# Interface mutations in a minibinder against a Thiothrix Bro-N domain-containing protein

The target was a Bro-N domain-containing protein from Thiothrix, possibly represented by a single domain.

Target sequence: MNYDLITFNRQPLRFTSIKGEPYVSLSDVLTIANTKRPDNLTTINSSIITEYGYNPIELISVTDAIELIKSSNKSNTKLITILESRVTH

Starting minibinder sequence: MKIINAGSSPEEQTIAFLKMLFDDVRMAFGPSKKLNEIQKIFEKLLDEYYDGKITKDEALEKMGKVIEEKGAKPLLKVLRLLREFLDNQ

Folding the sequences together gives this model.
């Protein structure tokens, strides 16, 4: 699976599309938001192509990522804006 | 892979890219204190490059010497990808 990389401050944020719907790396979101994984998330376990082979990646929909960030850290307005721009396109 | 600028400086983009590459190494070869130490050295060299204290070629040459000294051959791919990233920035 291919991905797009957005850089946020000094952190990576990896995006992909599945059947036209935007997804983002859950670990990247949790790292940037500085929060622990909430219970009962709907995620997709997939893989990405790297120079070292296929690496596993857990994906969350961008819509659910936005909700996660809003419930955990409202000071992250810039990150929410980036994520919202991915939903519309 | 496409890199999308969301207001990050060239330095911030490069550091985020490096973090992603080191995470790929960890996923392929396992995490280690040696990888953590080398990553910090690479980040410091990049900071010195963007501060104008050393050139791009000087930073990459020093990184190559660290890889050789630590016997960290998997990081040769990181160095190649980093040079390509910097050359296209």
């Amino acid at each position: 699976m291919n991905y797009d990389l957005i850089t946020f401050n000094r952190q990576p944020l990896r995006f992909t599309s599945i059947k036209g719907e935007p997804y983002v790396s859950l670990s990247d979101v949790l790292t940037i938001a500085n929060t622990k994984r909430p219970d009962n998330l709907t995620t997709i376990n997939s893989s990405i192509i790297t120079e070292y082979g296929y690496n596993p990646i857990e994906l969350i929909s961008v819509t659910d990522a936005i909700e996660l960030i809003k419930s955990s850290n409202k000071s992250n307005t810039k990150l929410i804006t980036i994520l919202e721009s991915r939903v519309t396109h | 892979m496409k890199i999308i600028n969301a207001g990050s400086s060239p330095e911030e983009q490069t550091i985020a890219f490096l973090k992603m590459l080191f995470d790929d190494v960890r996923m392929a070869f396992g995490p280690s204190k040696k990888l953590n130490e080398i990553q910090k050295i690479f980040e410091k060299l990049l900071d010195e490059y963007y501060d104008g204290k050393i050139t791009k070629d000087e930073a990459l040459e020093k990184m190559g010497k660290v890889i050789e000294e630590k016997g960290a051959k998997p990081l040769l791919k990181v160095l190649r990808l980093l040079r390509e990233f910097l050359d296209n920035q």

All structures and effects on binding were computed rather than measured, and these predictions may be mistaken.

## The strand pairing and the target loops

The first variant changed binder Lys2 to Leu and Arg80 to Glu, and was predicted to bind much more weakly than the starting design. In the binder's strand, Lys2 had rested against target Asp4 and paired through its backbone with target Leu5. Leu2 met target Arg14 instead, and the pairing shifted register. In the fourth helix, Glu80 lost the salt bridge to target Glu51. Both mutations removed a positive charge near a target acid, so either may have contributed.

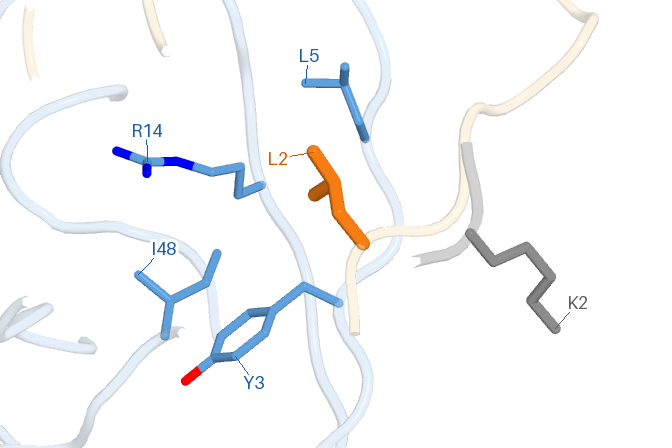
Lys2 to Leu near target Tyr3, Leu5 and Arg14, with the old binder laid onto the new pose (old side chain gray, new orange, target residues blue). Dashes in these pictures mark polar contacts in a single prediction; the discussion ignores those that don't recur across predictions.

Mutating Glu12 to Asn, in the binder's first helix, left predicted binding essentially unchanged. Asn12 kept the contact with target Arg10, hydrogen-bonded to it and also reached target Asn9. These additions brought no evident benefit, and the mutation was not kept.

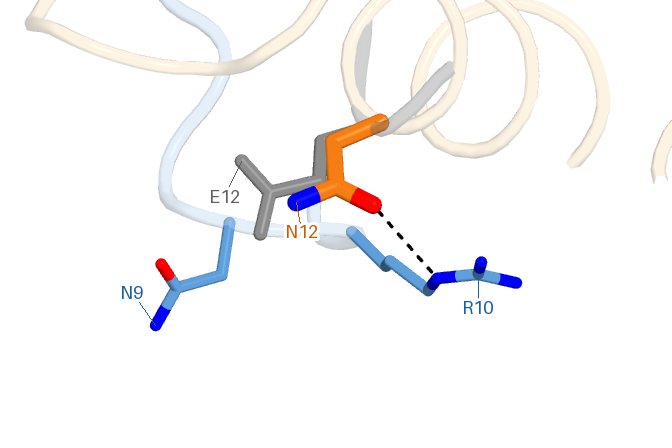
Glu12 to Asn beside target Asn9 and Arg10.

The fourth-helix pair Val78 to Phe and Leu81 to Val was computed to be unfavorable. Position 78 still only grazed target Tyr52, and position 81 still lay against target Glu51, so the local contacts offered little explanation. Elsewhere, binder Asp24 lost its hydrogen bond to target Asn55.

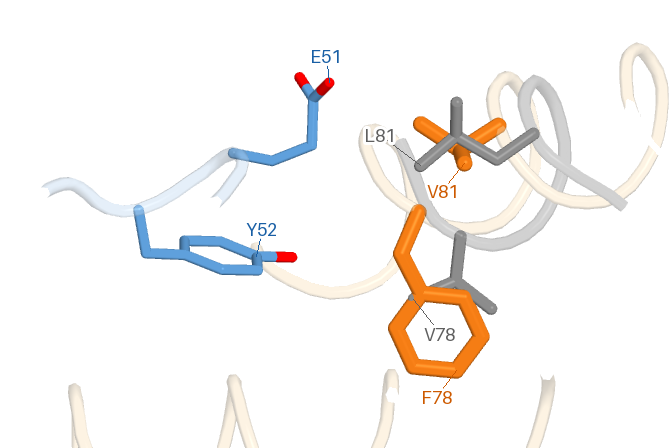
Leu81 to Val and Val78 to Phe, with target Glu51 and Tyr52.

With Glu11 to Asp and Ala16 to Glu in the first helix, predicted binding was much weaker, and the binder could not be placed reliably. Glu11 had formed a salt bridge with target Arg10, while Ala16 had nestled against target Thr7, Gln11 and Pro12. A larger, charged residue probably fitted poorly there, although shortening the acid at position 11 may also have mattered.

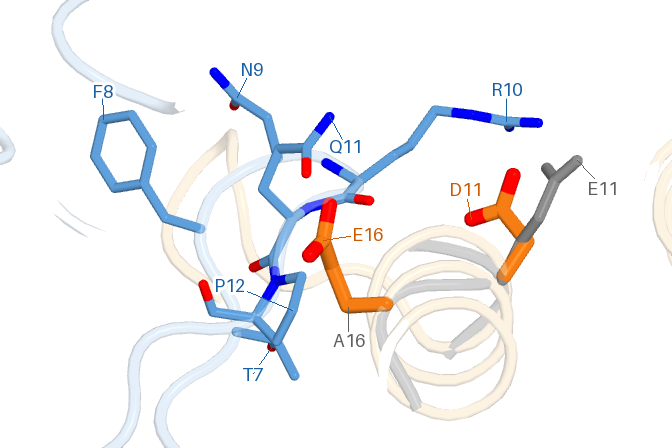
Ala16 to Glu and Glu11 to Asp, laid onto the earlier pose, with target Thr7 through Pro12.

A variant combining Ala28 to Thr in the first helix with Lys77 to Arg in the fourth was predicted to bind more weakly. Both positions stayed against target Tyr52, and Arg77 preserved the hydrogen bond to the backbone of target Glu51. Thr28 added a hydrogen bond to target Asn55, which binder Asp24 now engaged through its own backbone. This rearrangement did not clearly account for the loss.

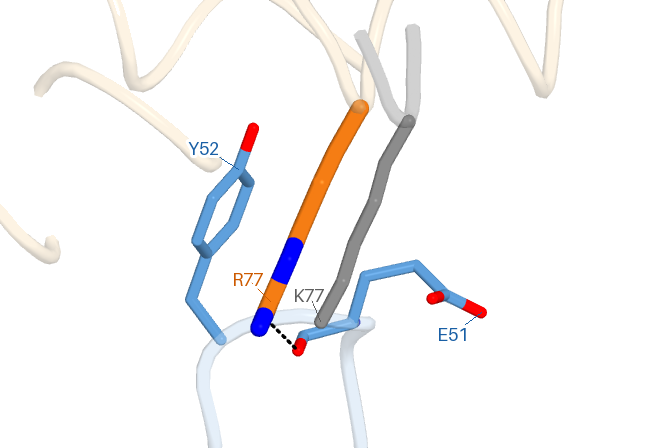
Lys77 to Arg beside target Glu51 and Tyr52.

Changing binder Met1 to Leu and Ile15 to Glu was computed to be unfavorable. At the amino terminus, Leu1 retained target Tyr3 but no longer reached target Leu5. In the first helix, Glu15 gained a salt bridge to target Arg10 while binder Asp47 lost its own, suggesting that one acid had merely displaced another. Binder Met20 also parted from target Arg14.

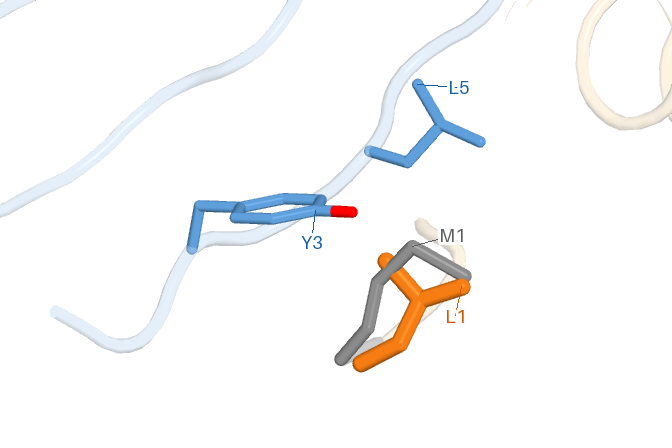
Met1 to Leu beside target Tyr3 and Leu5.

## The helical face and the adjoining strand

Asp24 to Lys, in the first helix, made predicted binding much weaker than that of the starting design, which was still the running best. Asp24 had touched target Thr50 and hydrogen-bonded to target Asn55, whereas the variant had no dependable binding mode. The site plausibly lacked room for a long side chain, and the reversed charge may have added to the cost.

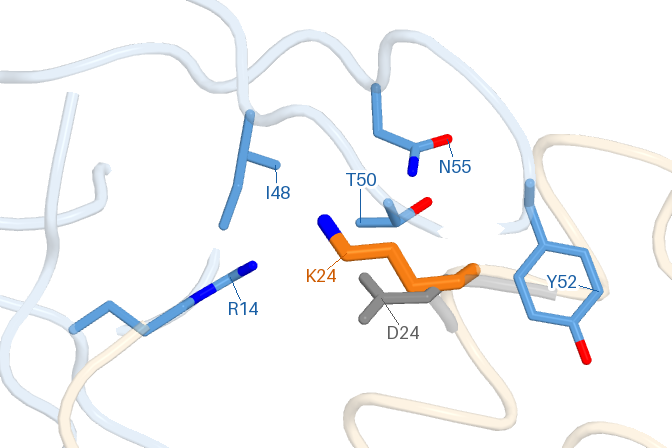
Asp24 to Lys, with target Arg14, Thr50, Tyr52 and Asn55.

The strand variant Lys2 to Arg was predicted to bind much more tightly and became the running best. Where lysine had simply contacted target Asp4, arginine formed a salt bridge, and its backbone pairing extended from target Leu5 to include Tyr3. The broad guanidinium group probably helped anchor this end of the strand. That apparently outweighed the loss of binder Ile3's contact with target Leu5 and binder Ser8's hydrogen bond to target Thr7.

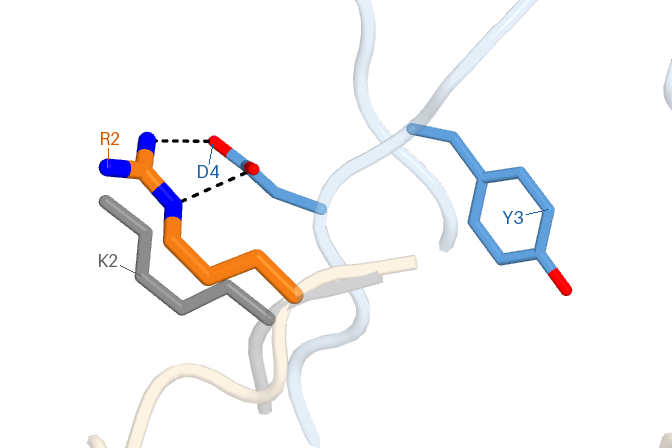
Lys2 to Arg beside target Tyr3 and Asp4.

Ala6 to Asn together with Lys77 to Pro was computed to be favorable, and both were carried forward. In the loop after the binder's strand, Ala6 had scarcely reached target Ile6. Asn6 settled against it and hydrogen-bonded to the backbone of target Thr7, which binder Ser8 now also engaged. Pro77 gave up the hydrogen bond to the backbone of target Glu51 but stayed against Glu51 and Tyr52. A better-attached loop could explain the gain, though neither mutation was tested alone.

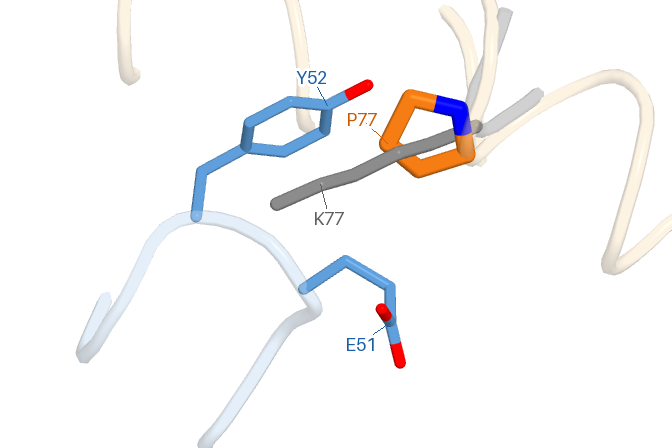
Lys77 to Pro beside target Glu51 and Tyr52.

Predicted binding was much weaker after mutating binder Arg2 to Phe and Met20 to Arg, and no reliable complex emerged. Phenylalanine could not supply the salt bridge to target Asp4. Met20, in the first helix, had lain among target Tyr3, Leu5, Pro12 and Arg14, where arginine would probably have placed a charge against nonpolar groups and near another positive residue.

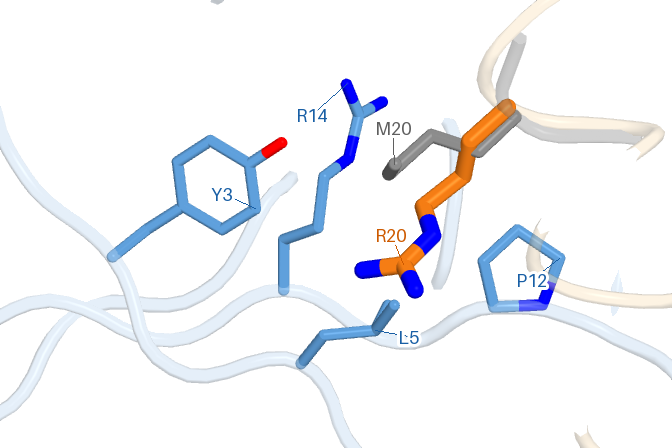
Met20 to Arg, laid onto the earlier pose, with target Tyr3, Leu5, Pro12 and Arg14.

A variant carrying Asp24 to Asn and Leu81 to Lys was predicted to bind more tightly and became the running best. Asn24 stayed against target Thr50 and added a hydrogen bond to target Glu51, which Lys81 touched as leucine had. Removing an acid and adding a base near Glu51 may have improved the charge balance, even though binder Arg80 lost its salt bridge there. Binder Met1 and Ile3 gained contacts with target Arg14 and Leu5, respectively, while binder Met20 left target Tyr3.

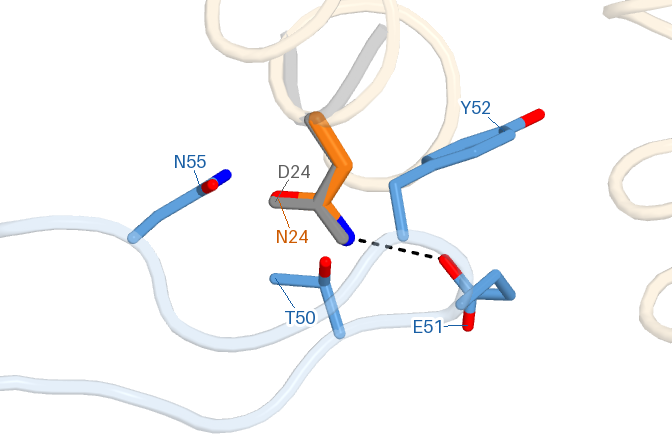
Asp24 to Asn, with target Thr50, Glu51, Tyr52 and Asn55.

The first-helix mutations Ala16 to Ser and Asn24 to Gln were computed to be strongly unfavorable. The binder sat differently on the target: Ser16 kept no lasting contact, and Gln24 exchanged target Thr50 and Glu51 for Tyr52. Both mutations enlarged a side chain, consistent with tight space at either site.

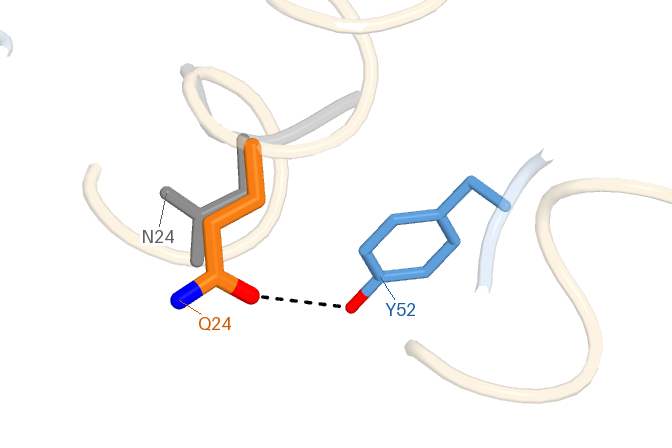
Asn24 to Gln near target Tyr52, with the old binder laid onto the new pose.

## The binder's termini and neighboring contacts

Asp87 to Glu, near the end of the fourth helix, made no appreciable difference to predicted binding and was not retained. Neither acid engaged the target consistently.

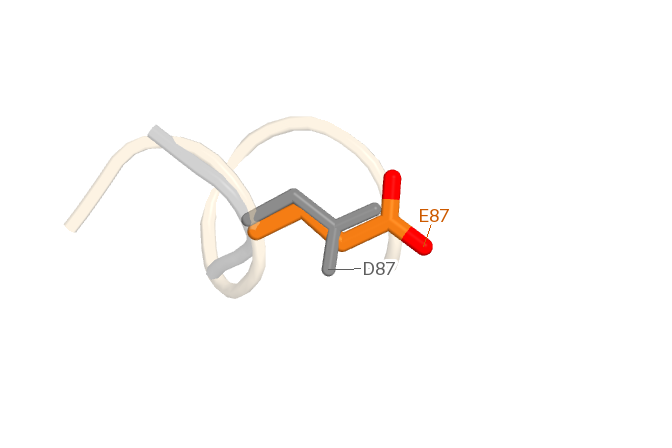
Asp87 to Glu, with no target residue close enough to be drawn.

Mutating binder Met1 to Gln weakened predicted binding. Methionine had spanned target Tyr3, Leu5 and Arg14, but glutamine kept only Tyr3, suggesting that this patch preferred a side chain both long and nonpolar. A new hydrogen bond from the backbone of binder Asn24 to target Asn55 did not compensate.

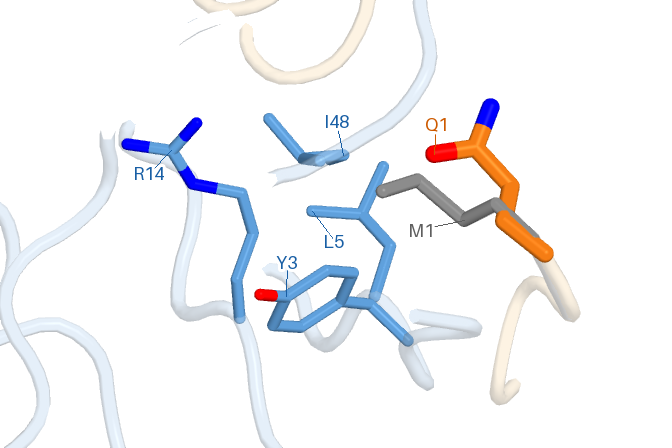
Met1 to Gln, with target Tyr3, Leu5, Arg14 and Ile48.

With Arg2 to Val and Asn6 to Thr, the binder was predicted to bind much more weakly. Val2 lost the salt bridge to target Asp4 and the backbone pairing with target Tyr3 and Leu5, while Thr6 let go of target Ile6 and Thr7. The strand thus seemed loosened at both ends. New salt bridges from binder Asp23 to target Arg14 and from binder Lys81 to target Glu51 did not offset the loss.

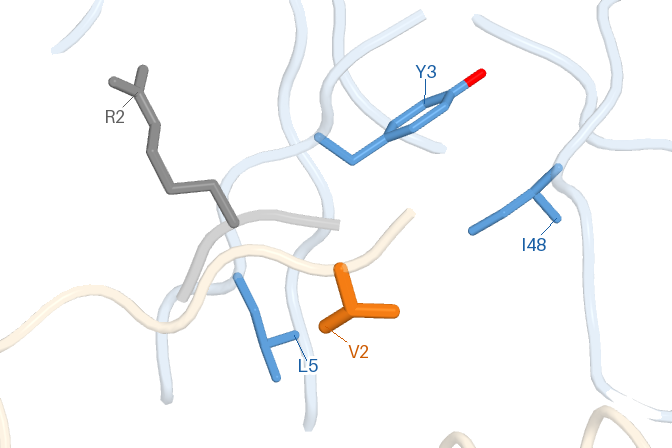
Arg2 to Val near target Tyr3, Leu5 and Ile48, with the old binder laid onto the new pose.

In the first helix, Glu12 to Lys with Gln13 to Leu was computed to be strongly unfavorable. Lys12 touched target Asn9 as well as Arg10, and Leu13 pressed against target Thr7, which glutamine had only brushed. However, binder Ser8 lost its hold on Thr7, and binder Met1 left target Arg14. Repulsion between Lys12 and target Arg10, or displacement of Ser8 by Leu13, could have been responsible.

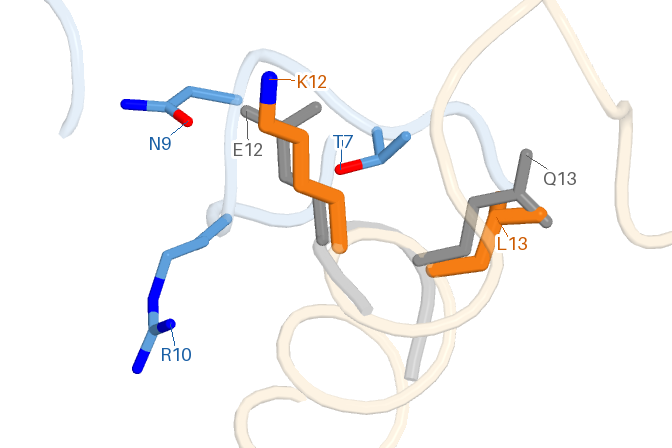
Glu12 to Lys and Gln13 to Leu, with target Thr7, Asn9 and Arg10.

Predicted binding stayed about the same for binder Lys81 to Arg. Arginine added a salt bridge to the existing contact with target Glu51, but lysine may already have provided a similar attraction. The running best kept Lys81.

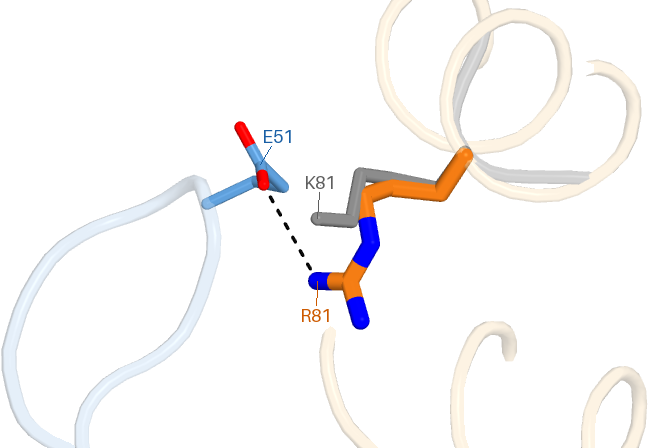
Lys81 to Arg beside target Glu51.

Ile4 to Val in the strand, paired with Lys19 to Ile in the first helix, was computed to be roughly neutral and was not adopted. Val4 preserved the contacts with target Asp4 and Ile6 and the backbone pairing with target Leu5. Position 19 traded a hydrogen bond to the backbone of target Arg10 for nonpolar contact with target Pro12.

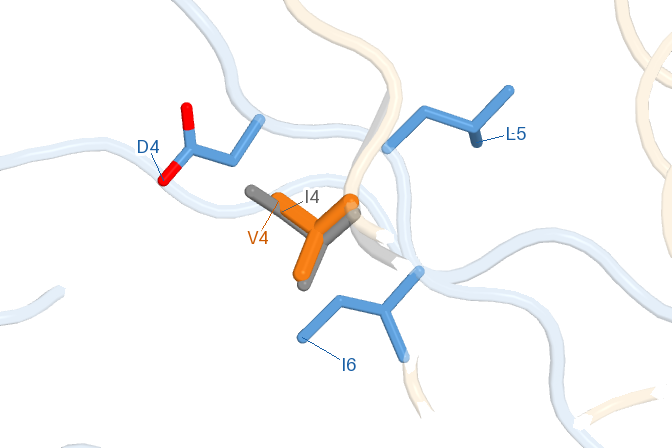
Ile4 to Val, with target Asp4, Leu5 and Ile6.

The combination of Met1 to Gly and Met27 to Gln was predicted to bind more weakly. Lacking a side chain, Gly1 lost target Leu5 and Arg14 and hardly reached Tyr3. In the first helix, Gln27 kept target Asn55 but lost Pro56. Reduced nonpolar contact at either site could explain the result.

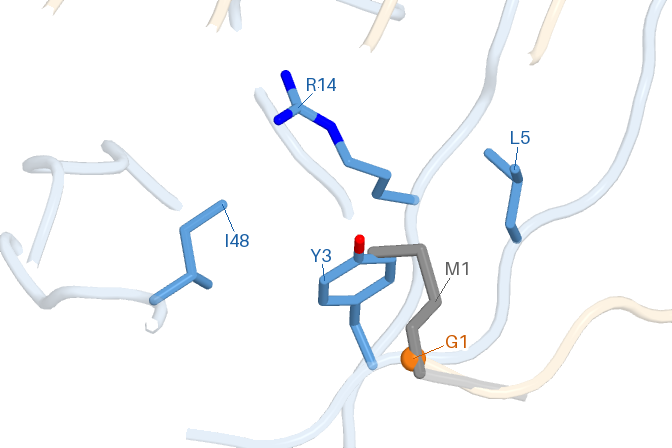
Met1 to Gly, with target Tyr3, Leu5, Arg14 and Ile48.

## The interface as a whole

The best design overall carried Lys2 to Arg, Ala6 to Asn, Asp24 to Asn, Lys77 to Pro and Leu81 to Lys. It was predicted to bind much more tightly than the starting design, and its interface was modelled with confidence.

Final sequence: MRIINNGSSPEEQTIAFLKMLFDNVRMAFGPSKKLNEIQKIFEKLLDEYYDGKITKDEALEKMGKVIEEKGAKPLLPVLRKLREFLDNQ

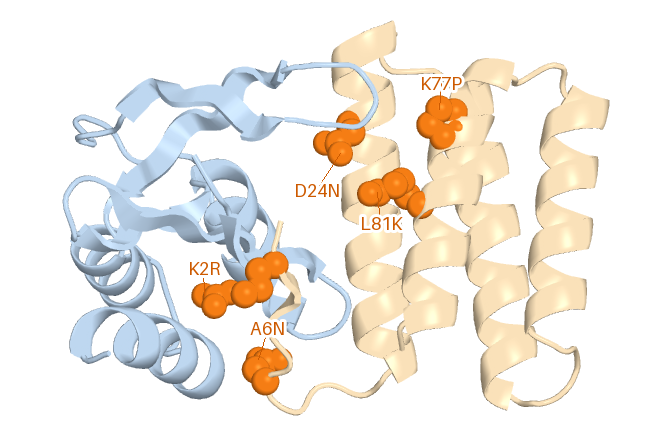
The final complex, with the target pale blue, the binder pale orange and side chains that differ from the start as orange spheres.

The predictions favored a binder strand paired with target Tyr3 and Leu5. The clearest preferences, each isolated by a single mutation, were arginine at binder position 2, facing target Asp4, and long, nonpolar methionine at position 1. Position 4 appeared to accept either isoleucine or valine.

In the first helix, the favored design placed small Ala16 against target Thr7 and Pro12, flexible, nonpolar Met20 against target Leu5, and short, polar Asn24 beside target Thr50 and Glu51. Binder acids surrounded target Arg10, while binder Val25, Ala28, Phe29 and Pro77 enclosed target Tyr52. Asn6 in the loop and a basic residue at position 81 also appeared suitable, although their benefits, like those of Asn24 and Pro77, were seen only in paired mutations.

The predictions disfavored lysine at position 24 and every tested replacement of Met1. Paired mutations further suggested avoiding nonpolar residues at position 2, larger ones at 16 or 24, and positive charge at 12 or 20. An extra hydrogen bond or salt bridge did not by itself ensure stronger predicted binding.